# Side-chain substitutions in a nanobody against a BamD-like protein

The target was a bacterial outer membrane lipoprotein BamD-like domain-containing protein.

Target sequence: MFQNHIMISALVAFAVITDSVTSQNRIEAAESELVAAKQGYLDAIKNKSDLEAAAFKYAEVVMTSPVLAPMEKYPLALALYRQTLAINPDHKQAKDQSQLIIDIYAGLGKEPTDFDLSKIK

Starting nanobody, numbered sequentially along the chain: QVQLVESGGGLVRTGGSLRLSCAASGSTVDILAAKWYRQAPGLQREWIATIRHDGRVSYASSVEGRFTGSRENEETVYLYLNNLEPEDTAVYYCEVLNWDDLKQYWGQGTQVTVSS

The two are predicted to dock like this:
Amino acid sequence: MFQNHIMISALVAFAVITDSVTSQNRIEAAESELVAAKQGYLDAIKNKSDLEAAAFKYAEVVMTSPVLAPMEKYPLALALYRQTLAINPDHKQAKDQSQLIIDIYAGLGKEPTDFDLSKIK
Amino acid sequence: QVQLVESGGGLVRTGGSLRLSCAASGSTVDILAAKWYRQAPGLQREWIATIRHDGRVSYASSVEGRFTGSRENEETVYLYLNNLEPEDTAVYYCEVLNWDDLKQYWGQGTQVTVSS
Repeated sequence: MFQNHIMISALVAFAVITDSVTSQNRIEAAESELVAAKQGYLDAIKNKSDLEAAAFKYAEVVMTSPVLAPMEKYPLALALYRQTLAINPDHKQAKDQSQLIIDIYAGLGKEPTDFDLSKIK
Repeated sequence: QVQLVESGGGLVRTGGSLRLSCAASGSTVDILAAKWYRQAPGLQREWIATIRHDGRVSYASSVEGRFTGSRENEETVYLYLNNLEPEDTAVYYCEVLNWDDLKQYWGQGTQVTVSS
């Protein structure tokens, strides 16, 4: 009885500590991925190189990020997908993803929130 | 300030050809993508072509095979209109996405009229 409580408490504490470390690692990786995609986007602008691909990549990383709330990710991602489409109107994935975001807002009875891409620094 | 000017429109018979030009009058434009649109009286503006920075061109199905977009240089694009039909009668507009500020600019348009 007493030994089982000590073993159960140690296993729970170990699981909580392991889960906390794993969660912190996922957050750091997600933040690092966002920083890298943002930098790739800014570099494409600076170097006048393949902005279509960089905008799309950044939008994809934003949409899949576990560290951004929907209110943060949808306006930014939609603006980046629309910029991708302004450069290449045949971009199927950007078209599909922008429509997905529009449909999410429609389901909430809202219009999409604008995001000013010139504010990305 | 960037100012876009379309030119090369006019009156032509069915089956005729025209070349439209779109150029900035400002010295700072660097075309990332240029789009051609047209608007016939009483209709919505219709996208017809996009000319990308790398020279690749996308076309609307309504004009594919008859119209050719091309890039002259960083500041100038063309639209070649071939086998024109009366249904192609419209004001043709150019829209440019400028590399320098990532803003879009429009021209005033050029009239194309195709007679029977």

Every structure and outcome below reflects a computed view of the interface, not a laboratory measurement.

## Step 1: Trp99→Phe

The predicted effect of Trp99→Phe was a large impairment of binding. In the parent, meaning the best design so far, this CDR3 tryptophan lay against the target's Lys48 and Leu51. With phenylalanine, the nanobody could not be placed reliably on the target. The smaller ring probably covered too little of the leucine and of the lysine's hydrocarbon stem, and the substitution was dropped.

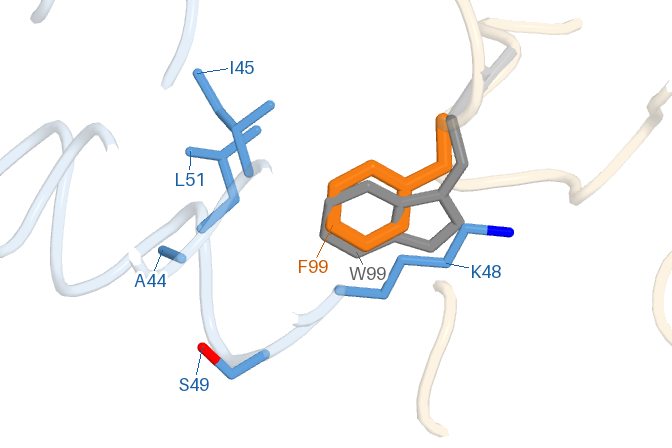
Trp99→Phe, with the old side chain in gray, the new one in orange, and target residues including Ile45, Lys48 and Leu51 in blue. These views use one predicted model apiece and draw its polar contacts as dashes; only those that persist from model to model count as bonds in the text.

## Step 2: Leu102→Val

Relative to the parent, Leu102→Val weakened the modelled association. Leu102, also in CDR3, had rested on Ile45 and Leu51, two helical residues of the target, whereas the variant had no well-defined binding position. Valine is hydrophobic too, but it is shorter and may not have reached this patch. Leucine stayed.

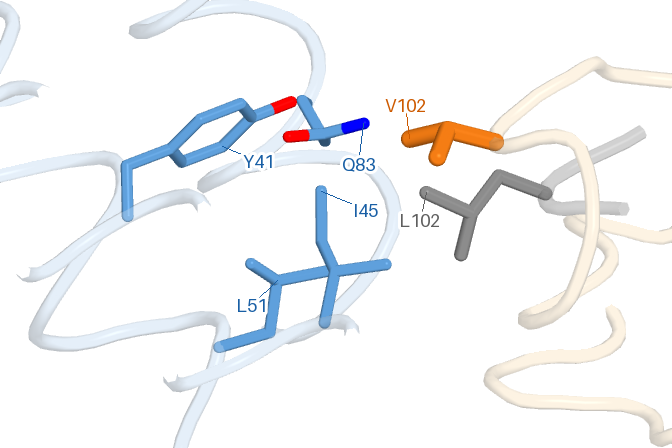
Leu102→Val beside target residues Tyr41, Ile45, Leu51 and Gln83.

## Step 3: Arg52→Lys and Leu102→Lys

When it came to Arg52→Lys with Leu102→Lys, predicted binding got worse. The nanobody's Arg52, in CDR2, had formed a salt bridge with target Glu52 and leaned on target Asn88. The variant's placement was uncertain, and it was discarded. Lysine preserved the charge at position 52 but lacked arginine's broad guanidinium group, while at 102 it brought charge to a nonpolar contact. Either could have been responsible.

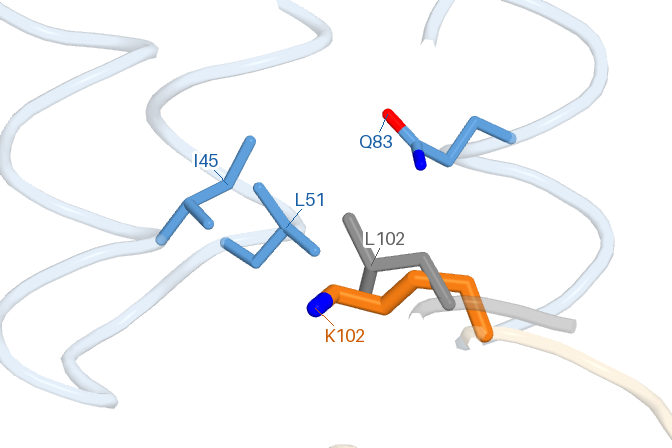
Leu102→Lys with target residues Ile45, Leu51 and Gln83.

## Step 4: Trp99→Asp

With Trp99→Asp built in, the nanobody was expected to be a far looser partner. No dependable complex emerged, so tryptophan was retained. Aspartate might seem a natural match for the target's Lys48, but the result suggested that an opposite charge could not replace a broad ring lying across Lys48 and Leu51.

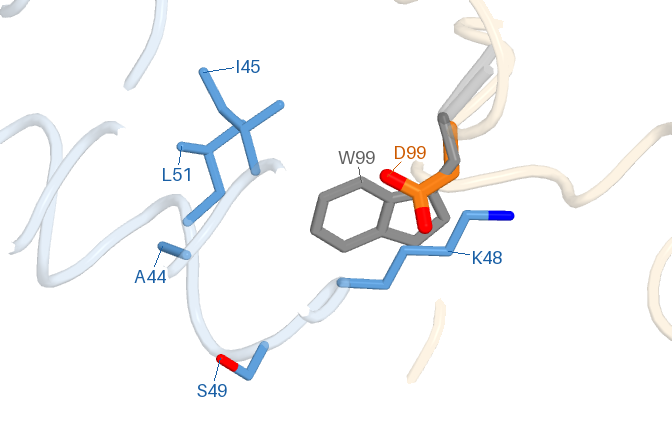
Trp99→Asp overlaid on the parent's pose, near target Ile45, Lys48 and Leu51.

## Step 5: Leu32→Thr

With Leu32→Thr, the nanobody was predicted to grip the target much less well. Leu32 in CDR1 had nestled against target Ile87, and the threonine variant found no convincing fit. A shorter, more polar side chain presumably left that isoleucine poorly covered. The parent kept its leucine.

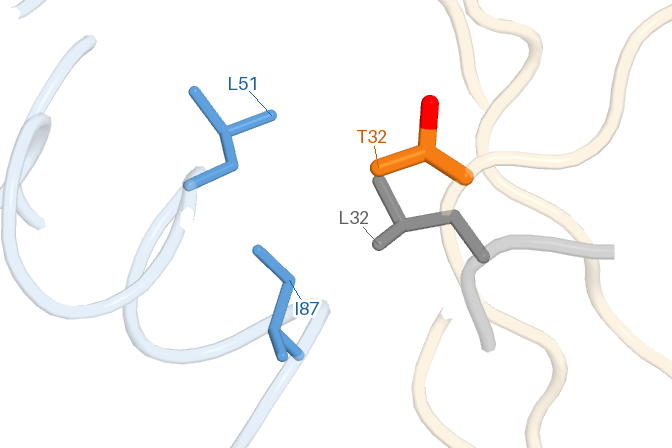
Leu32→Thr beside target Leu51 and Ile87.

## Step 6: Arg52→Ser and Trp99→Glu

Arg52→Ser with Trp99→Glu amounted to a large computed loss for binding. The pair removed both the charge that engaged target Glu52 and the ring that covered target Lys48 and Leu51, leaving the binding mode unresolved. The earlier steps suggested that losing tryptophan could suffice, so the serine's share was unknown. Neither was kept.

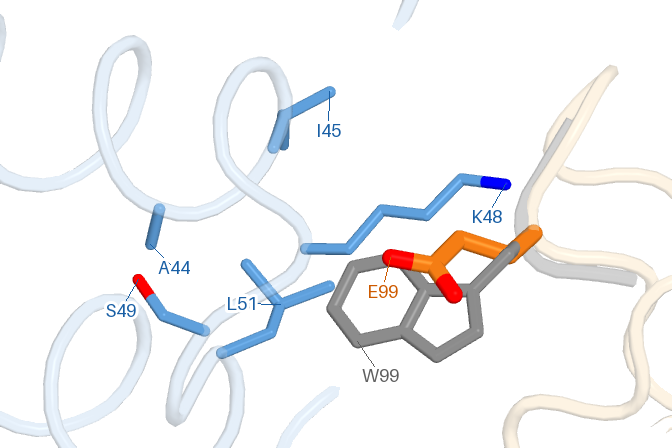
Trp99→Glu superimposed on the parent's pose, with target Ile45, Lys48 and Leu51.

## Step 7: Asp30→Glu and Leu102→Asp

For Asp30→Glu with Leu102→Asp, the prediction was a severe impairment. Asp30 in CDR1 had made a salt bridge to target Lys48, but the variant was placed too uncertainly to tell whether glutamate preserved it. A carboxylate facing the target's hydrophobic Ile45 and Leu51 made Asp102 the likelier cause, although this step did not separate the two. Both were rejected.

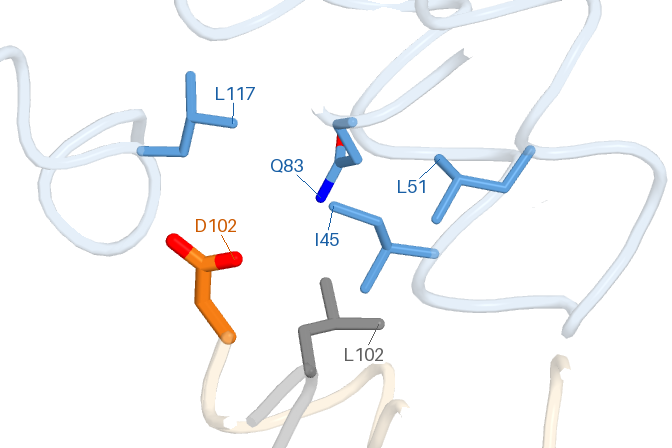
Leu102→Asp laid onto the parent's pose, near target Ile45, Leu51 and Gln83.

## Step 8: Thr50→Val and Ser58→Phe

Compared with the parent, Thr50→Val and Ser58→Phe left the modelled association essentially unaltered. In CDR2, valine sat against target Pro89 as threonine had, while Phe58 traded serine's hydrogen bond to target Asp90 for packing against Asn88 and Pro89.

Elsewhere, the nanobody's Arg52 shifted its packing from target Asn88 to Ile87, which its Leu97 also reached. Its Lys35 and Leu102 lost contact with target Ala86 and Leu51, respectively. These changes apparently cancelled out, and the parent stood.

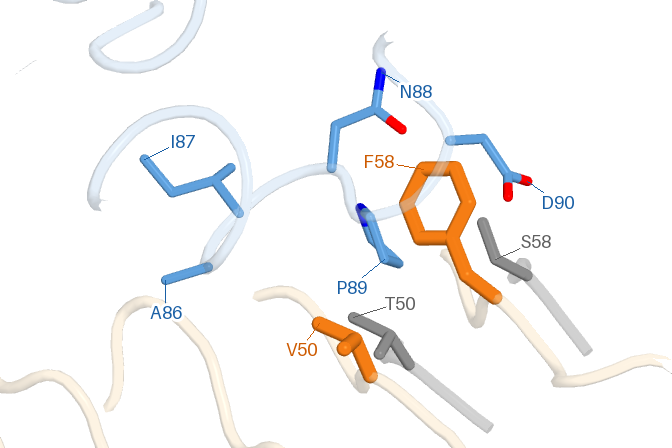
Thr50→Val and Ser58→Phe along the target stretch from Ala86 to Asp90.

## Step 9: Ser58→Lys and Gln104→Phe

In the case of Ser58→Lys with Gln104→Phe, computed binding became far worse. Ser58 had hydrogen-bonded to target Asp90, and Gln104 in CDR3 had only grazed target Ala86. Lysine could in principle have paired with the aspartate, but no trustworthy arrangement was found. The modest original contacts did not explain so large a drop, and the pair was set aside.

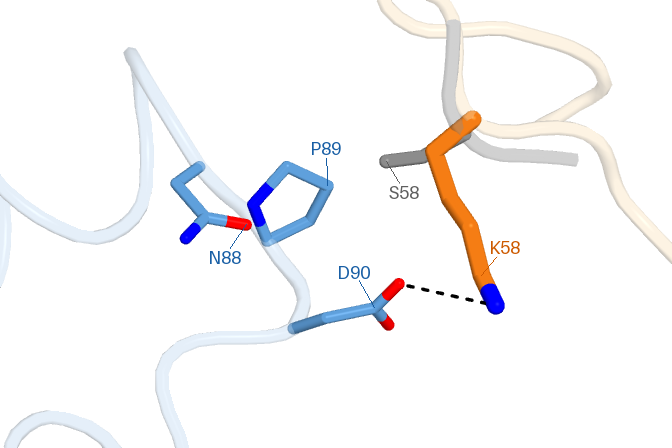
Ser58→Lys beside target Asn88, Pro89 and Asp90.

## Step 10: Val57→Thr and Asp100→Ser

Introducing Val57→Thr and Asp100→Ser made the nanobody a tighter predicted partner, and this variant became the parent. Position 57 in CDR2 had no lasting target contact before or after, and Ser100 in CDR3 gave up aspartate's salt bridge to target Lys48.

The nanobody's Lys35 gained a hydrogen bond to the backbone of target Ala86 and packing against Pro89, and its framework Trp47 reached target Asp90. Meanwhile, its Thr50, Ser58 and Leu102 lost their respective holds on target Pro89, Asp90 and Leu51. The interface may have settled more favorably overall, but neither substitution could be credited alone.

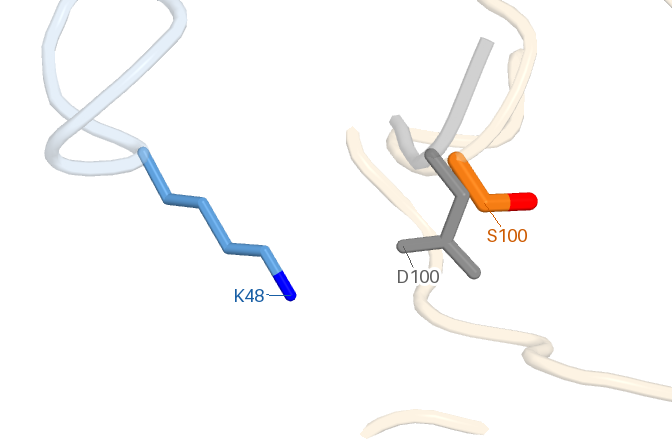
Asp100→Ser with target Lys48.

## Step 11: Thr50→Ile and Arg56→Leu

Carrying Thr50→Ile and Arg56→Leu, the nanobody had a poorer modelled grip than its new parent. Isoleucine pressed against target Ile87 and Pro89, which threonine had merely brushed. However, Arg56 in CDR2 had formed a salt bridge with target Asp50, and leucine made no consistent contact. The nanobody's Trp47 also lost its packing on target Asp90. The losses seemed to outweigh the added packing, and neither substitution advanced.

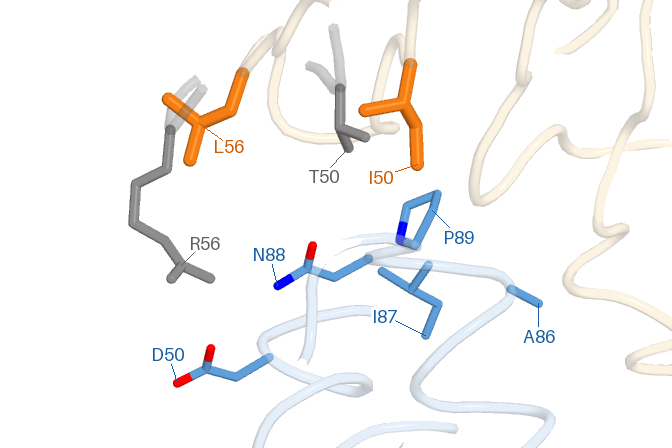
Thr50→Ile and Arg56→Leu among target residues including Asp50, Ile87 and Pro89.

## Step 12: Lys35→Tyr and Trp99→Glu

Lys35→Tyr with Trp99→Glu was a heavy loss for predicted binding. Lys35 in CDR1 had engaged the target's Ala86 and Pro89, while Trp99 in this parent spanned target Ile45, Lys48 and Leu51. The variant had no clear docking position and was abandoned. Since removing tryptophan alone had been so costly, this step said little about tyrosine.

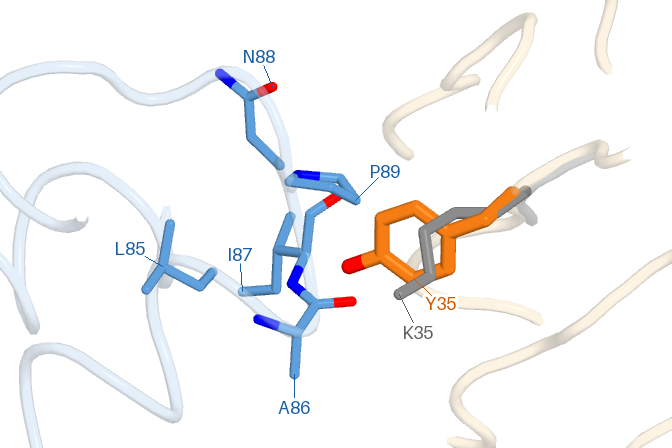
Lys35→Tyr overlaid on the parent's pose, alongside target Leu85 through Pro89.

## Step 13: Arg52→Gln and Leu97→Phe

The computed verdict on Arg52→Gln with Leu97→Phe was a major impairment. Neutral glutamine could not reproduce the salt bridge to target Glu52, and phenylalanine may have crowded the spot where Leu97 of CDR3 had met target Ile87. With two substitutions and no reliable complex, both explanations remained open. The parent was unchanged.

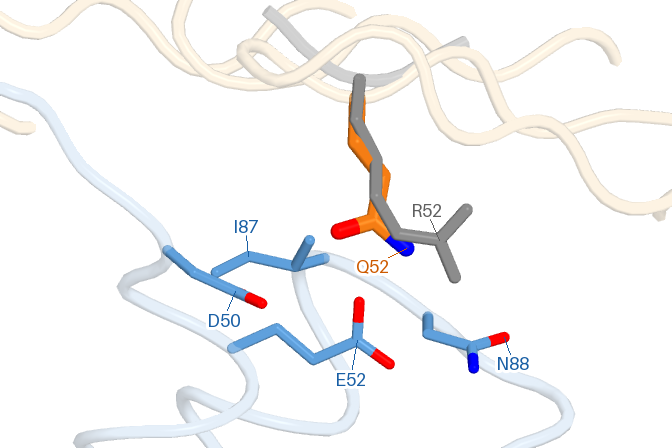
Arg52→Gln placed on the parent's pose, with target Asp50, Glu52, Ile87 and Asn88.

## Step 14: Arg56→Trp

Against the parent, Arg56→Trp made little difference to the predicted association. The salt bridge to target Asp50 gave way to ring packing on target Asn88. The nanobody's Arg52 picked up a bridge to Asp50 and contact with target Ile87, which may have compensated. Its His53 also moved a hydrogen bond from the backbone of target Lys48 to that of Ser49. The substitution was not carried forward.

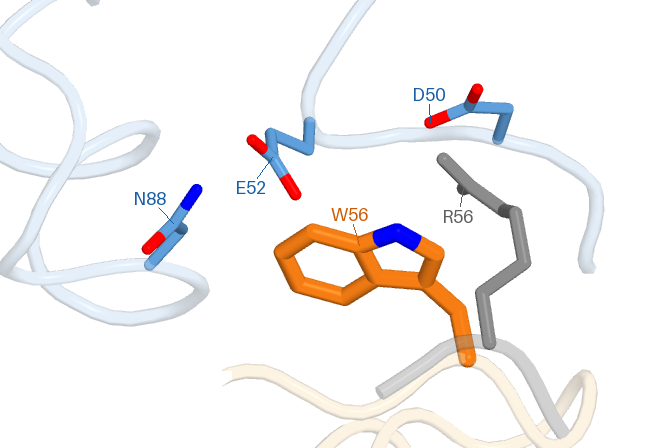
Arg56→Trp near target Asp50, Glu52 and Asn88.

## Step 15: Asp30→Glu and Lys35→Glu

As for Asp30→Glu with Lys35→Glu, modelled binding deteriorated sharply. The first substitution lengthened the partner of target Lys48. The second reversed a charge and removed the hydrogen bond donor for the backbone of target Ala86. The variant could not be positioned with any certainty and was dropped. Charge reversal was a plausible cause, but Glu30 had now appeared in two badly weakened variants and could not be assumed harmless.

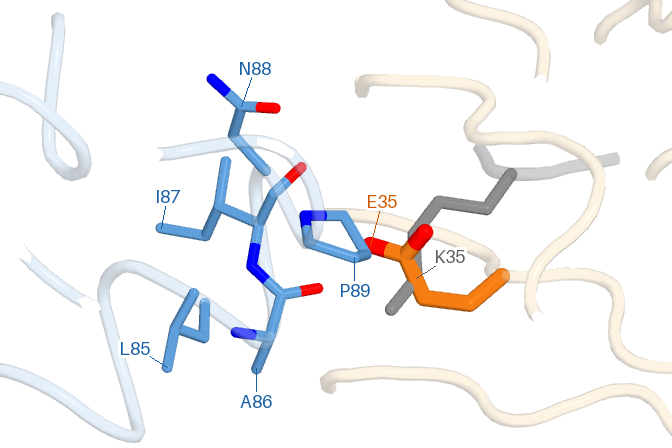
Lys35→Glu beside target Leu85 through Pro89.

## Step 16: Arg52→Thr and Trp99→Asp

Once given Arg52→Thr and Trp99→Asp, the nanobody was expected to be a much looser partner. As in step 6, it lost the arginine that paired with target Glu52 and the ring that covered the patch around target Leu51, and no credible binding geometry remained. Small polar or acidic replacements appeared unable to fill both roles, so the original residues stayed.

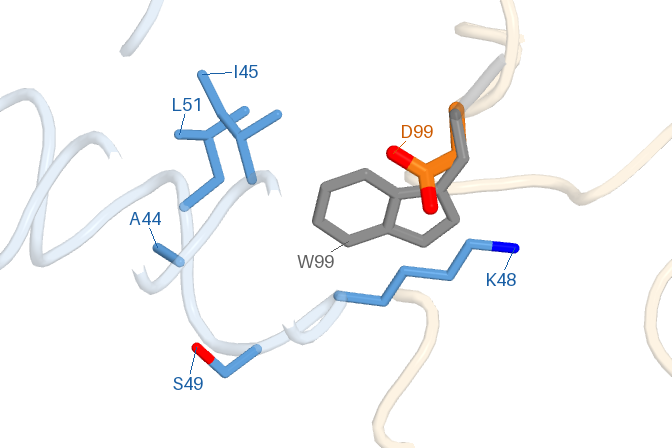
Trp99→Asp superimposed on the parent's pose, beside target Ile45, Lys48 and Leu51.

## Step 17: Thr28→Asp and Gln104→Ser

With Thr28→Asp and Gln104→Ser, the nanobody was predicted to grip the target better, and both joined the parent. Position 28 in CDR1 made no persistent target contact in either form, and serine gave up glutamine's glancing touch on target Ala86. The contacts did not account for the gain or show which substitution produced it.

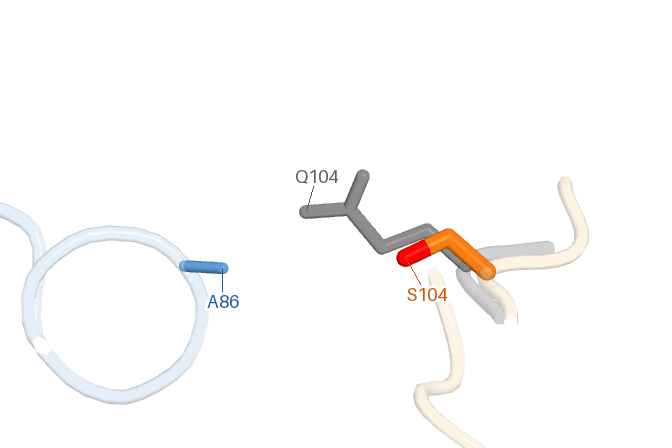
Gln104→Ser with target Ala86.

## Step 18: Asn98→Leu

Asn98→Leu was a gain for computed binding and was kept. Neither side chain at this CDR3 position engaged the target steadily, but the neighboring Leu97 gained packing against target Ala86. Lying between Leu97 and Trp99, the new leucine may have helped by adjusting the loop that presented them.

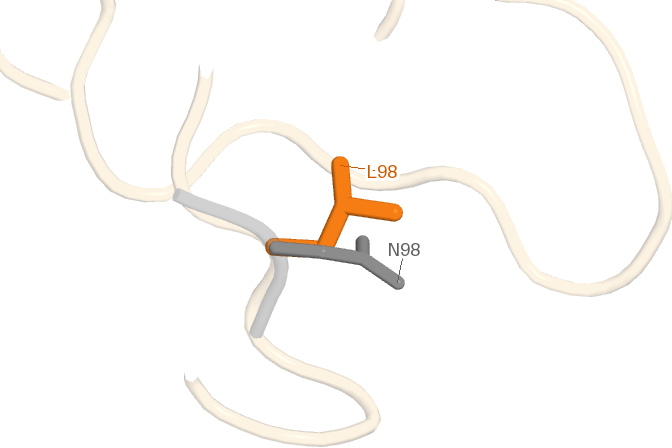
Asn98→Leu, with no target residue close enough to be drawn.

## The resulting design

The best design came from step 18 and carried Thr28→Asp, Val57→Thr, Asn98→Leu, Asp100→Ser and Gln104→Ser. It was predicted to bind far better than the starting nanobody, with a confidently modelled interface.

Final sequence: QVQLVESGGGLVRTGGSLRLSCAASGSDVDILAAKWYRQAPGLQREWIATIRHDGRTSYASSVEGRFTGSRENEETVYLYLNNLEPEDTAVYYCEVLLWSDLKSYWGQGTQVTVSS

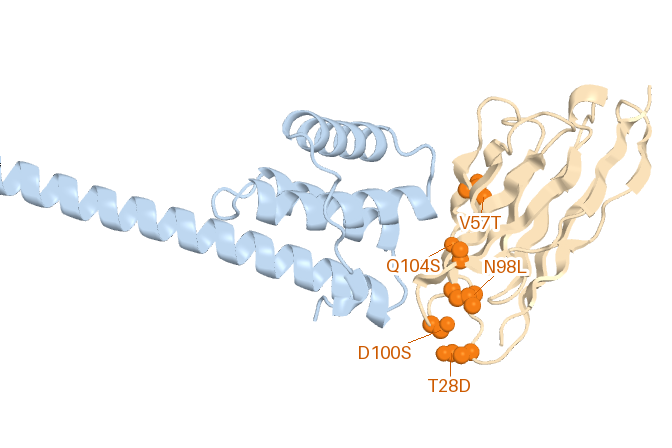
The whole final complex, with the target in pale blue, the nanobody in pale orange, and side chains that differ from the start as orange spheres.

## What this target wants from a binder

The predictions favored hydrophobic cover for two target patches. On one, the nanobody's large aromatic Trp99 spanned target Ile45, Lys48 and Leu51, with its Leu102 also on Ile45. On the other, its Leu32 and Leu97 met target Ile87, while its Trp47 lay against target Pro89 and Asp90. Single substitutions gave the clearest support for Trp99, Leu32 and Leu102.

Around this packing, the favored design matched charges: nanobody Asp30 with target Lys48, nanobody Arg52 with target Glu52, and nanobody Arg56 with target Asp50, although tryptophan served about as well at 56. Its Lys35, Thr50 and His53 hydrogen-bonded to the target backbone at Ala86, Ile87 and Lys48, respectively.

The predictions disfavored smaller or more polar side chains at positions 32, 99 and 102. Replacing Asp30, Lys35 or Arg52 also went poorly, though each was only changed alongside another residue. The predicted gains came from preserving this core and adjusting nearby positions, where none of the adopted side chains steadily touched the target.